# Side-chain swaps in a minibinder against a BAG domain protein

The target was a BAG domain-containing protein from Saprolegniaceae.

Target sequence: MPSRSRAYSSASEAALQSLNNLQLAIAKLERRVKEIEWQVAVHNATANVPKSELVESKDAIAQMCGSLDKLQFHGVDGIITADLVTGKDDIRDQRKLLNKQCEAIRSTMLSLHAQLTTHVATTSS

Starting minibinder: SIEILRALLERIQENPPESEDEARRYVKYWSWAVIAVKQMDPGVDLGVVEELTRQFERVLEEAARQ

The predicted pose of the binder on its target:
């Protein structure tokens, strides 16, 4: 019998590789969202972020919402596990974790977009 | 107040910039945060601000070698 240290079929390994690639893309998007979150926190405390930077961040959030939708609904949700023999539970669990991460990021982006909308409206250029 | 600088520094130490564009954005955020802290607390210990700024700069220098 071959070793079981890699117990996944080639279909399962392809699904895991797809999940890893999606995780990296989602993480990169989250890094940008967290940068904007810090910008908003500074502005909330000080009103000291220029309007042009707030507008840029608001536009970036809007574009990233579209990117996140593609990553989640065409990417993560597109990984089918019903036909997998090996690693099915692990792959399903990783998909669920990524979905939870996407929902948390989306919630943060909606909150930031609302705050940025207000800040753009109230900040002198 | 000074806690804003500490929080931003901790974040960048845990997740150093991965691109020149990201690094440039962190430089802007740092400069705005320093201005904010000085405005919110005019008596802030400037030696602490300088030390945190040196640590911030070290993170950027090390990341640039990547």
């Amino acid at each position: 019998m071959p070793s079981r240290s890699r117990a996944y079929s080639s279909a399962s390994e392809a699904a895991l590789q797809s999940l890893n690639n999606l995780q990296l893309a989602i993480a990169k998007l989250e890094r940008r969202v967290k940068e904007i979150e810090w910008q908003v926190a500074v502005h909330n405390a000080t009103a000291n972020v220029p309007k042009s930077e707030l507008v840029e961040s608001k536009d970036a959030i809007a574009q990233m919402c579209g990117s996140l939708d593609k990553l989640q609904f065409h990417g993560v949700d597109g990984i089918i596990t019903a036909d997998l023999v090996t690693g099915k539970d692990d792959i399903r669990d990783q998909r669920k974790l990524l979905n939870k991460q996407c929902e948390a990021i989306r919630s943060t982006m909606l909150s930031l977009h609302a705050q940025l909308t207000t800040h753009v409206a109230t900040t002198s250029s | 107040s000074i806690e804003i600088l500490r929080a931003l520094l901790e974040r960048i130490q845990e997740n150093p910039p991965e691109s020149e564009d990201e690094a440039r954005r962190y430089v802007k955020y740092w400069s705005w945060a320093v201005i904010a802290v000085k405005q919110m607390d005019p008596g802030v210990d400037l030696g602490v601000v300088e030390e945190l700024t040196r640590q911030f700069e070290r993170v950027l220098e090390e990341a640039a070698r990547q």

Every structure and binding outcome here was predicted by computer, and none was measured.

## Helix 2 and the loop before it

The first variant carried A36Y, in binder helix 2, where Ala36 rested against target Thr46. The swap seemed to diminish predicted affinity. No reliable complex emerged, possibly because a position suited to a methyl group had no room for a tyrosine ring. The starting design remained the reference, the best design so far.

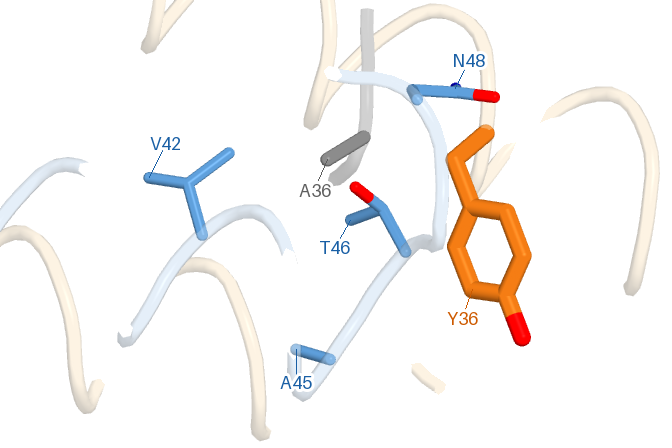
A36Y beside target Val42, Ala45, Thr46 and Asn48, with the old side chain gray, the new one orange and target residues blue. Each close-up shows one of several predicted models, with close polar atoms joined by dashes; only those that persist from model to model count as bonds in the text.

The next variant paired N15Q with R25M. Binder Asn15, in the loop, hydrogen-bonded to target Arg31, while Arg25 in helix 2 formed a salt bridge with target Glu35 and lay against the like-charged Arg32. In this mutant, predicted target binding was diminished. The binder could not be placed with confidence. Losing the salt bridge may have outweighed any relief from repulsion, though the loop swap could also have contributed.

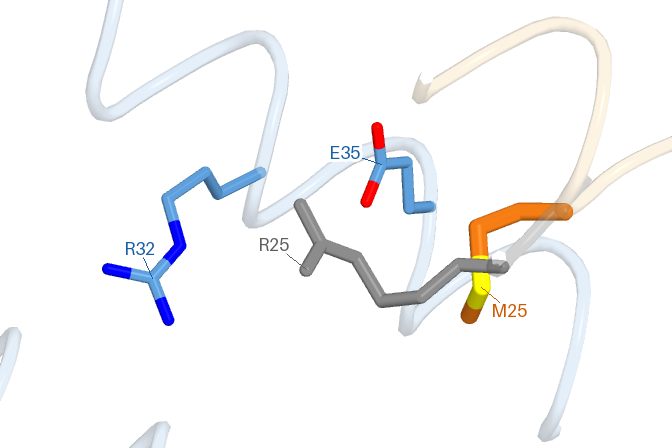
R25M beside target Arg32 and Glu35.

Y26E replaced a helix 2 tyrosine that leaned on target Glu35. What it did to modelled binding was weaken it. The pose was uncertain, but a carboxylate here would plausibly repel Glu35 while giving up the ring's packing surface.

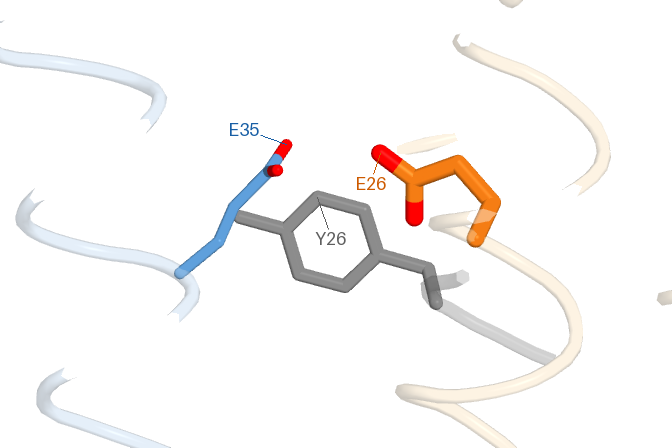
Y26E beside target Glu35.

E18W and M40L came together. Binder Glu18, in the loop, lay against target Arg31, and Met40 in helix 2 only grazed target Ala45 and Thr46. The pair seemed to leave predicted affinity intact. Trp18 touched target Ala27 as well as Arg31, and Leu40 stayed as peripheral as the methionine. The added contact apparently offered little, and neither swap was kept.

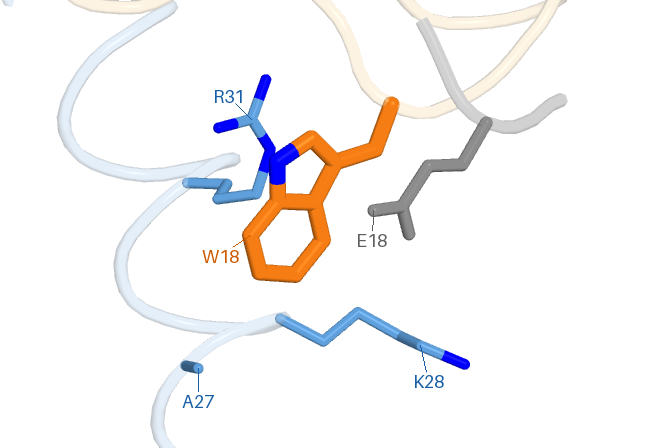
E18W beside target Ala27, Lys28 and Arg31.

Another variant combined R11N, R25M and W32V. Binder Arg11, in helix 1, packed against target Trp38; binder Arg25 paired with target Glu35; and binder Trp32 covered target Val49, Pro50 and Glu53. Computed target binding was diminished in the triple mutant, which had no dependable pose. Shrinking two packing side chains while removing a salt bridge probably stripped away too much of the interface, although no single swap could be blamed.

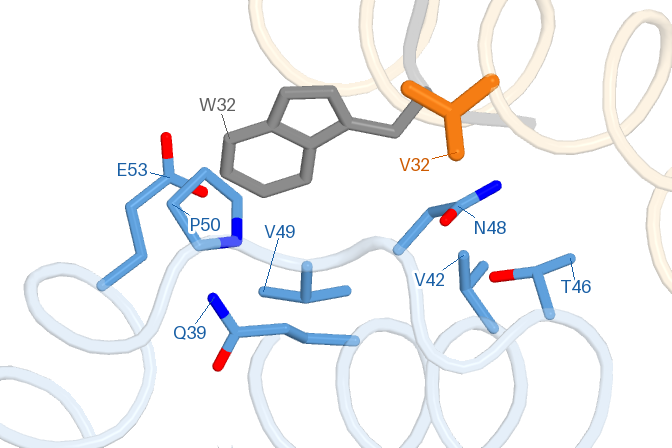
W32V with nearby target residues, including Val49, Pro50 and Glu53.

E18Q and Y29L changed the loop glutamate next to target Arg31 and a helix 2 tyrosine lying across target Glu35 and Gln39. What they did to predicted binding was strengthen it greatly. Binder Gln18 hydrogen-bonded to Arg31, while binder Asn15 lost its own bond to that residue. Leu29 now met target Trp38, Gln39 and Val42. Its compact, nonpolar side chain likely suited the hydrophobic surface of Trp38 and Val42, but the two swaps were not tested separately. Both were carried forward in the new reference.

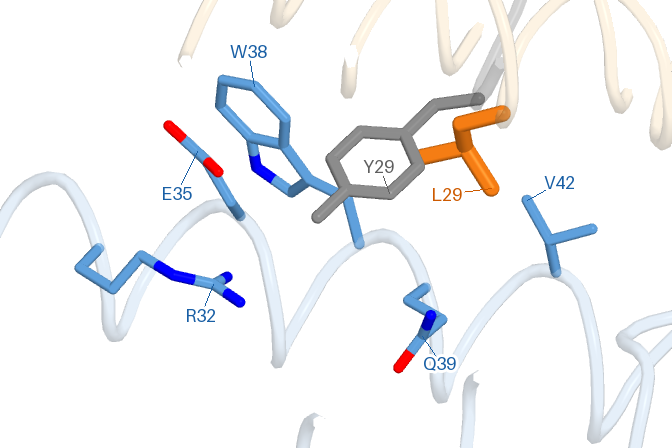
Y29L beside target Arg32, Glu35, Trp38, Gln39 and Val42.

## Around target Arg31

E22D shortened a helix 2 glutamate that formed a salt bridge with target Arg31 and sat near the like-charged Glu35. The swap seemed to diminish predicted affinity sharply, and no trustworthy complex was obtained. Aspartate keeps the charge but is shorter by a methylene group, which suggested that the salt bridge depended on glutamate's reach.

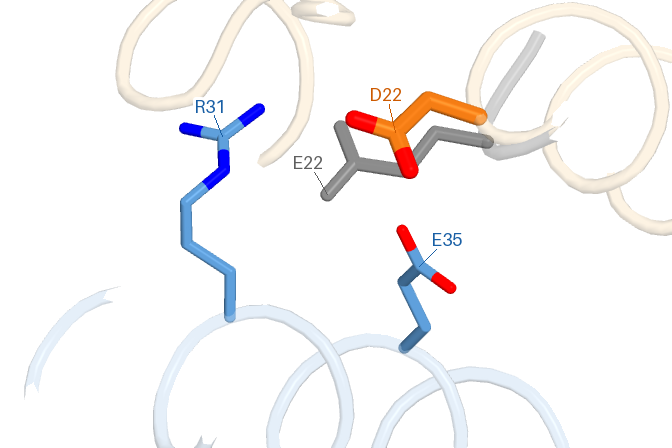
E22D beside target Arg31 and Glu35.

P16G and Q18Y both lay in the binder loop. The Pro16 backbone hydrogen-bonded to target Arg31, and Gln18 both bonded to and packed against that residue. For this mutant, modelled target binding was diminished. Gly16 scarcely reached Arg31, and Tyr18 kept only the packing, although the backbones of binder Asn15 and Pro17 picked up hydrogen bonds to it. Exchanging rigid proline for flexible glycine may have made the loop costlier to hold in place.

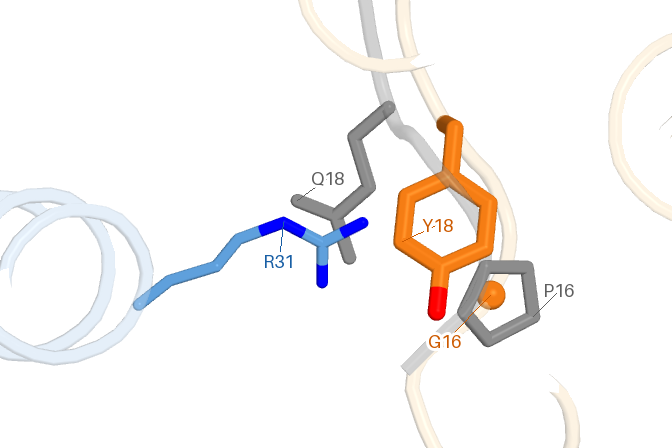
Q18Y and P16G beside target Arg31.

## Target Trp38 and the patch around Pro50

I4L altered a helix 1 isoleucine that touched target Ala45. What this swap did to computed binding was strengthen it. Leu4 packed against target Trp38 instead, and contacts shifted elsewhere: binder Trp32 reached target Gln39, binder Ile35 met target Asn48, and binder Gln39 hydrogen-bonded to target Thr46, while binder Leu29 lost target Val42. Moving the side chain's branch point may have let both helices settle differently. This variant became the reference.

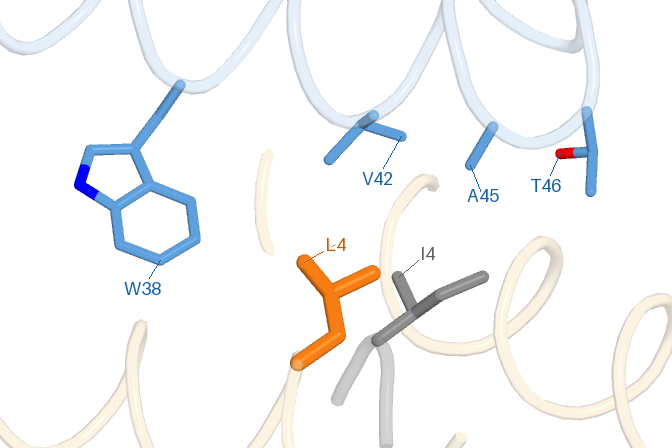
I4L beside target Trp38, Val42, Ala45 and Thr46.

L4F, Q18D and W32Y followed. Binder Leu4 touched target Trp38, and binder Gln18 by now simply rested on target Arg31. Binder Trp32 contacted target Gln39, Val49, Pro50 and Glu53, with a backbone hydrogen bond to Asn48. Together the swaps seemed to diminish predicted affinity.

Locally, each looked reasonable: Phe4 met target Trp38, Ala41 and Val42, Asp18 formed a salt bridge with Arg31, and Tyr32 hydrogen-bonded to Glu53. However, binder Ile35 left target Asn48, and binder Gln39 lost its bond to target Thr46. Those losses may have outweighed the gains.

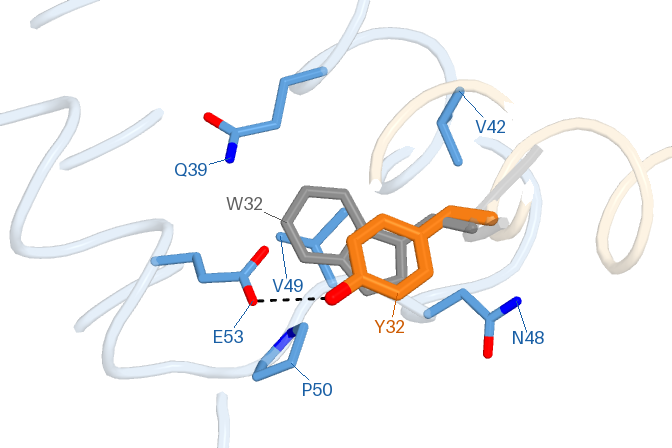
W32Y beside target Gln39, Val42, Asn48, Val49, Pro50 and Glu53.

The next variant carried L4R, L8E and R25W. Both helix 1 leucines lay against target Trp38, while binder Arg25 touched target Arg32 and formed its salt bridge with Glu35. The mutant's predicted target binding was greatly diminished, and its placement was unreliable. Charged side chains probably made poor substitutes for leucine against the indole ring, and tryptophan could not replace the salt bridge.

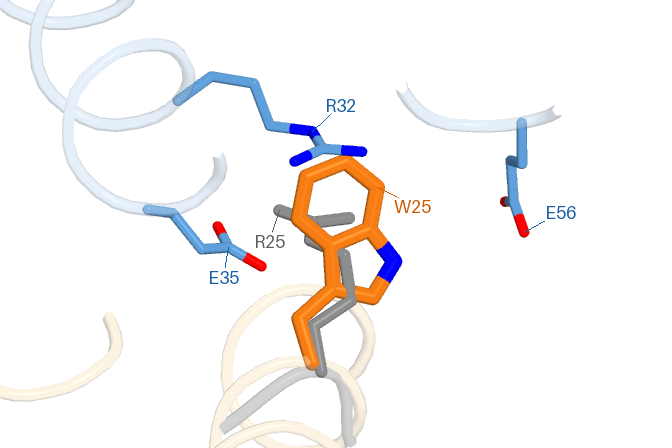
R25W beside target Arg32, Glu35 and Glu56, with the variant superimposed on the reference pose.

A7G, R11F and W32Y were tried together. Binder Ala7 and Arg11 both touched target Trp38, and binder Trp32 spanned target Gln39, Val49, Pro50 and Glu53. What the combination did to modelled binding was strengthen it.

Gly7 had little contact with Trp38, but Phe11 lay across target Lys34, Glu35 and Trp38. Tyr32 kept the packing on Val49, Pro50 and Glu53 and the backbone bond to target Asn48, and added a hydrogen bond to Glu53. Binder Leu4 and Leu29 both gained target Val42. Fuller hydrophobic packing was a plausible explanation. W32Y had also appeared in a variant predicted to be weaker, so its own contribution remained unclear. All three swaps entered the reference.

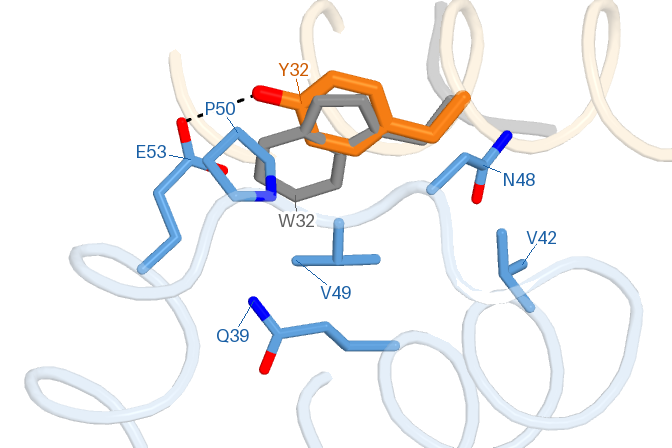
W32Y among target Gln39, Val42, Asn48, Val49, Pro50 and Glu53.

## Along the target helix and its margins

Y26R, K28E and L29K all fell in binder helix 2. Tyr26 leaned on target Glu35, Lys28 brushed target Glu53, and Leu29 sat against target Trp38, Gln39 and Val42. The swaps seemed to diminish predicted affinity severely, leaving no credible pose. Putting lysine's charge into the hydrophobic contact was a likely cause, though Glu28 might also have repelled Glu53, and the tyrosine's packing was removed too.

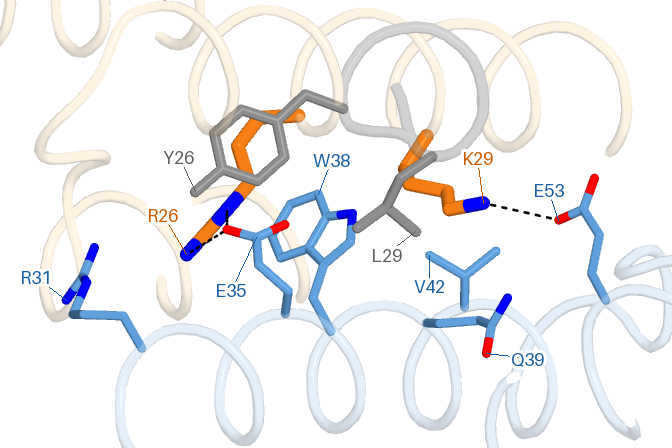
L29K and Y26R with nearby target residues, including Glu35, Trp38, Gln39 and Val42.

Another variant combined L8P, N15S and L29F. Binder Leu8 touched target Trp38, binder Asn15 lay against target Arg31, and binder Leu29 met target Trp38, Gln39 and Val42. In this mutant, computed target binding was diminished.

Pro8 still touched Trp38, Ser15 made a backbone hydrogen bond to Arg31, and Phe29 traded Val42 for target Glu35. Binder Leu4 and Phe11 both stopped packing against Trp38, although Leu4 gained a backbone bond to it and contact with target Ala41. Phe11 also left Glu35 for Arg31. Proline may have distorted helix 1, or the larger ring at position 29 may have displaced it.

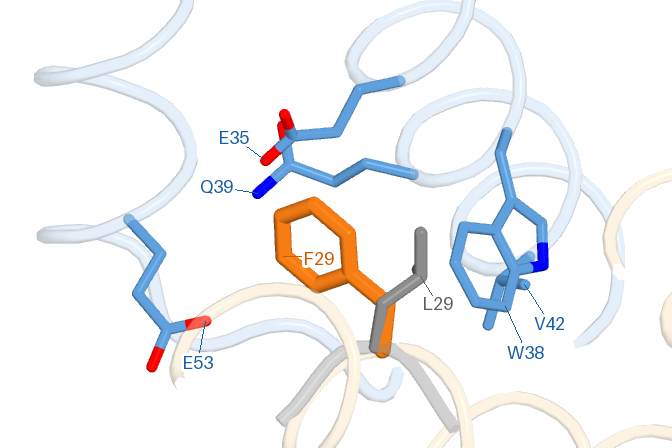
L29F beside target Glu35, Trp38, Gln39, Val42 and Glu53.

F11W, N15H and Q18S changed the binder phenylalanine covering target Lys34, Glu35 and Trp38, along with two loop residues resting on target Arg31. What they did to predicted binding was leave it about as it was. Trp11 kept the phenylalanine's partners and added Arg31, His15 packed against Arg31 with a backbone hydrogen bond, and Ser18 hardly reached it. Gains and losses may have cancelled, and the reference stood.

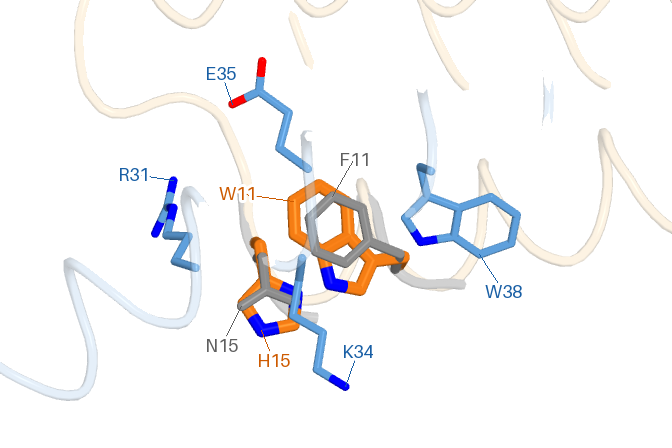
F11W and N15H beside target Arg31, Lys34, Glu35 and Trp38.

Q18Y, K28N and I35L were made together. Binder Gln18 lay against target Arg31, while binder Lys28 and Ile35 only skimmed target Glu53 and Asn48, respectively. The swaps seemed to leave modelled affinity intact. Tyr18 and Asn28 made much the same contacts as before, Leu35 packed against Asn48, and binder Gln39 gained a hydrogen bond to that same target residue. These additions brought no clear benefit, and the swaps were not kept. The tolerance of Q18Y here hinted that P16G had been the costlier half of the earlier loop pair.

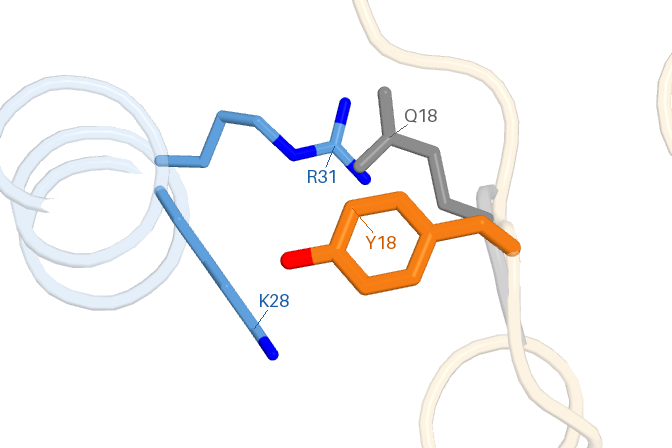
Q18Y beside target Lys28 and Arg31.

## What the target wants from a binder

The best design of the series carried I4L, A7G, R11F, E18Q, Y29L and W32Y, and was predicted to bind far better than the start, with a confidently modelled interface.

Final sequence: SIELLRGLLEFIQENPPQSEDEARRYVKLWSYAVIAVKQMDPGVDLGVVEELTRQFERVLEEAARQ

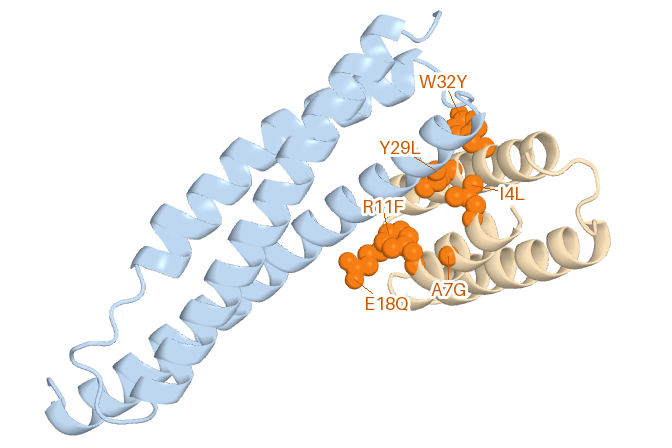
The whole final complex, with the target pale blue, the binder pale orange and side chains that differ from the start as orange spheres.

The predictions favored a hydrophobic cluster around target Trp38 and Val42, made from leucines at binder positions 4, 8 and 29 and an aromatic ring at 11. Of these, only the preference for leucine over isoleucine at position 4 was isolated by a single swap.

Beside that cluster, they favored polar partners for target Arg31 and Glu35: a glutamate at binder position 22, the backbone of binder Pro16, and probably arginine at 25, with binder Tyr26 packing alongside. At the other end, they favored an aromatic residue at binder position 32 against target Val49, Pro50 and Glu53, and a small one at 36 against target Thr46. Binder positions 15, 18, 28, 35 and 40 tolerated some variation.

The predictions argued against shortening binder Glu22, placing an acid at 26 or putting a large ring at 36. Less directly, since the swaps came in groups, they also disfavored charges at binder positions 4, 8 and 29, proline within helix 1 and glycine at 16. New contacts were not enough in themselves, and the favored designs kept both the packing on target Trp38 and the polar anchors beside it.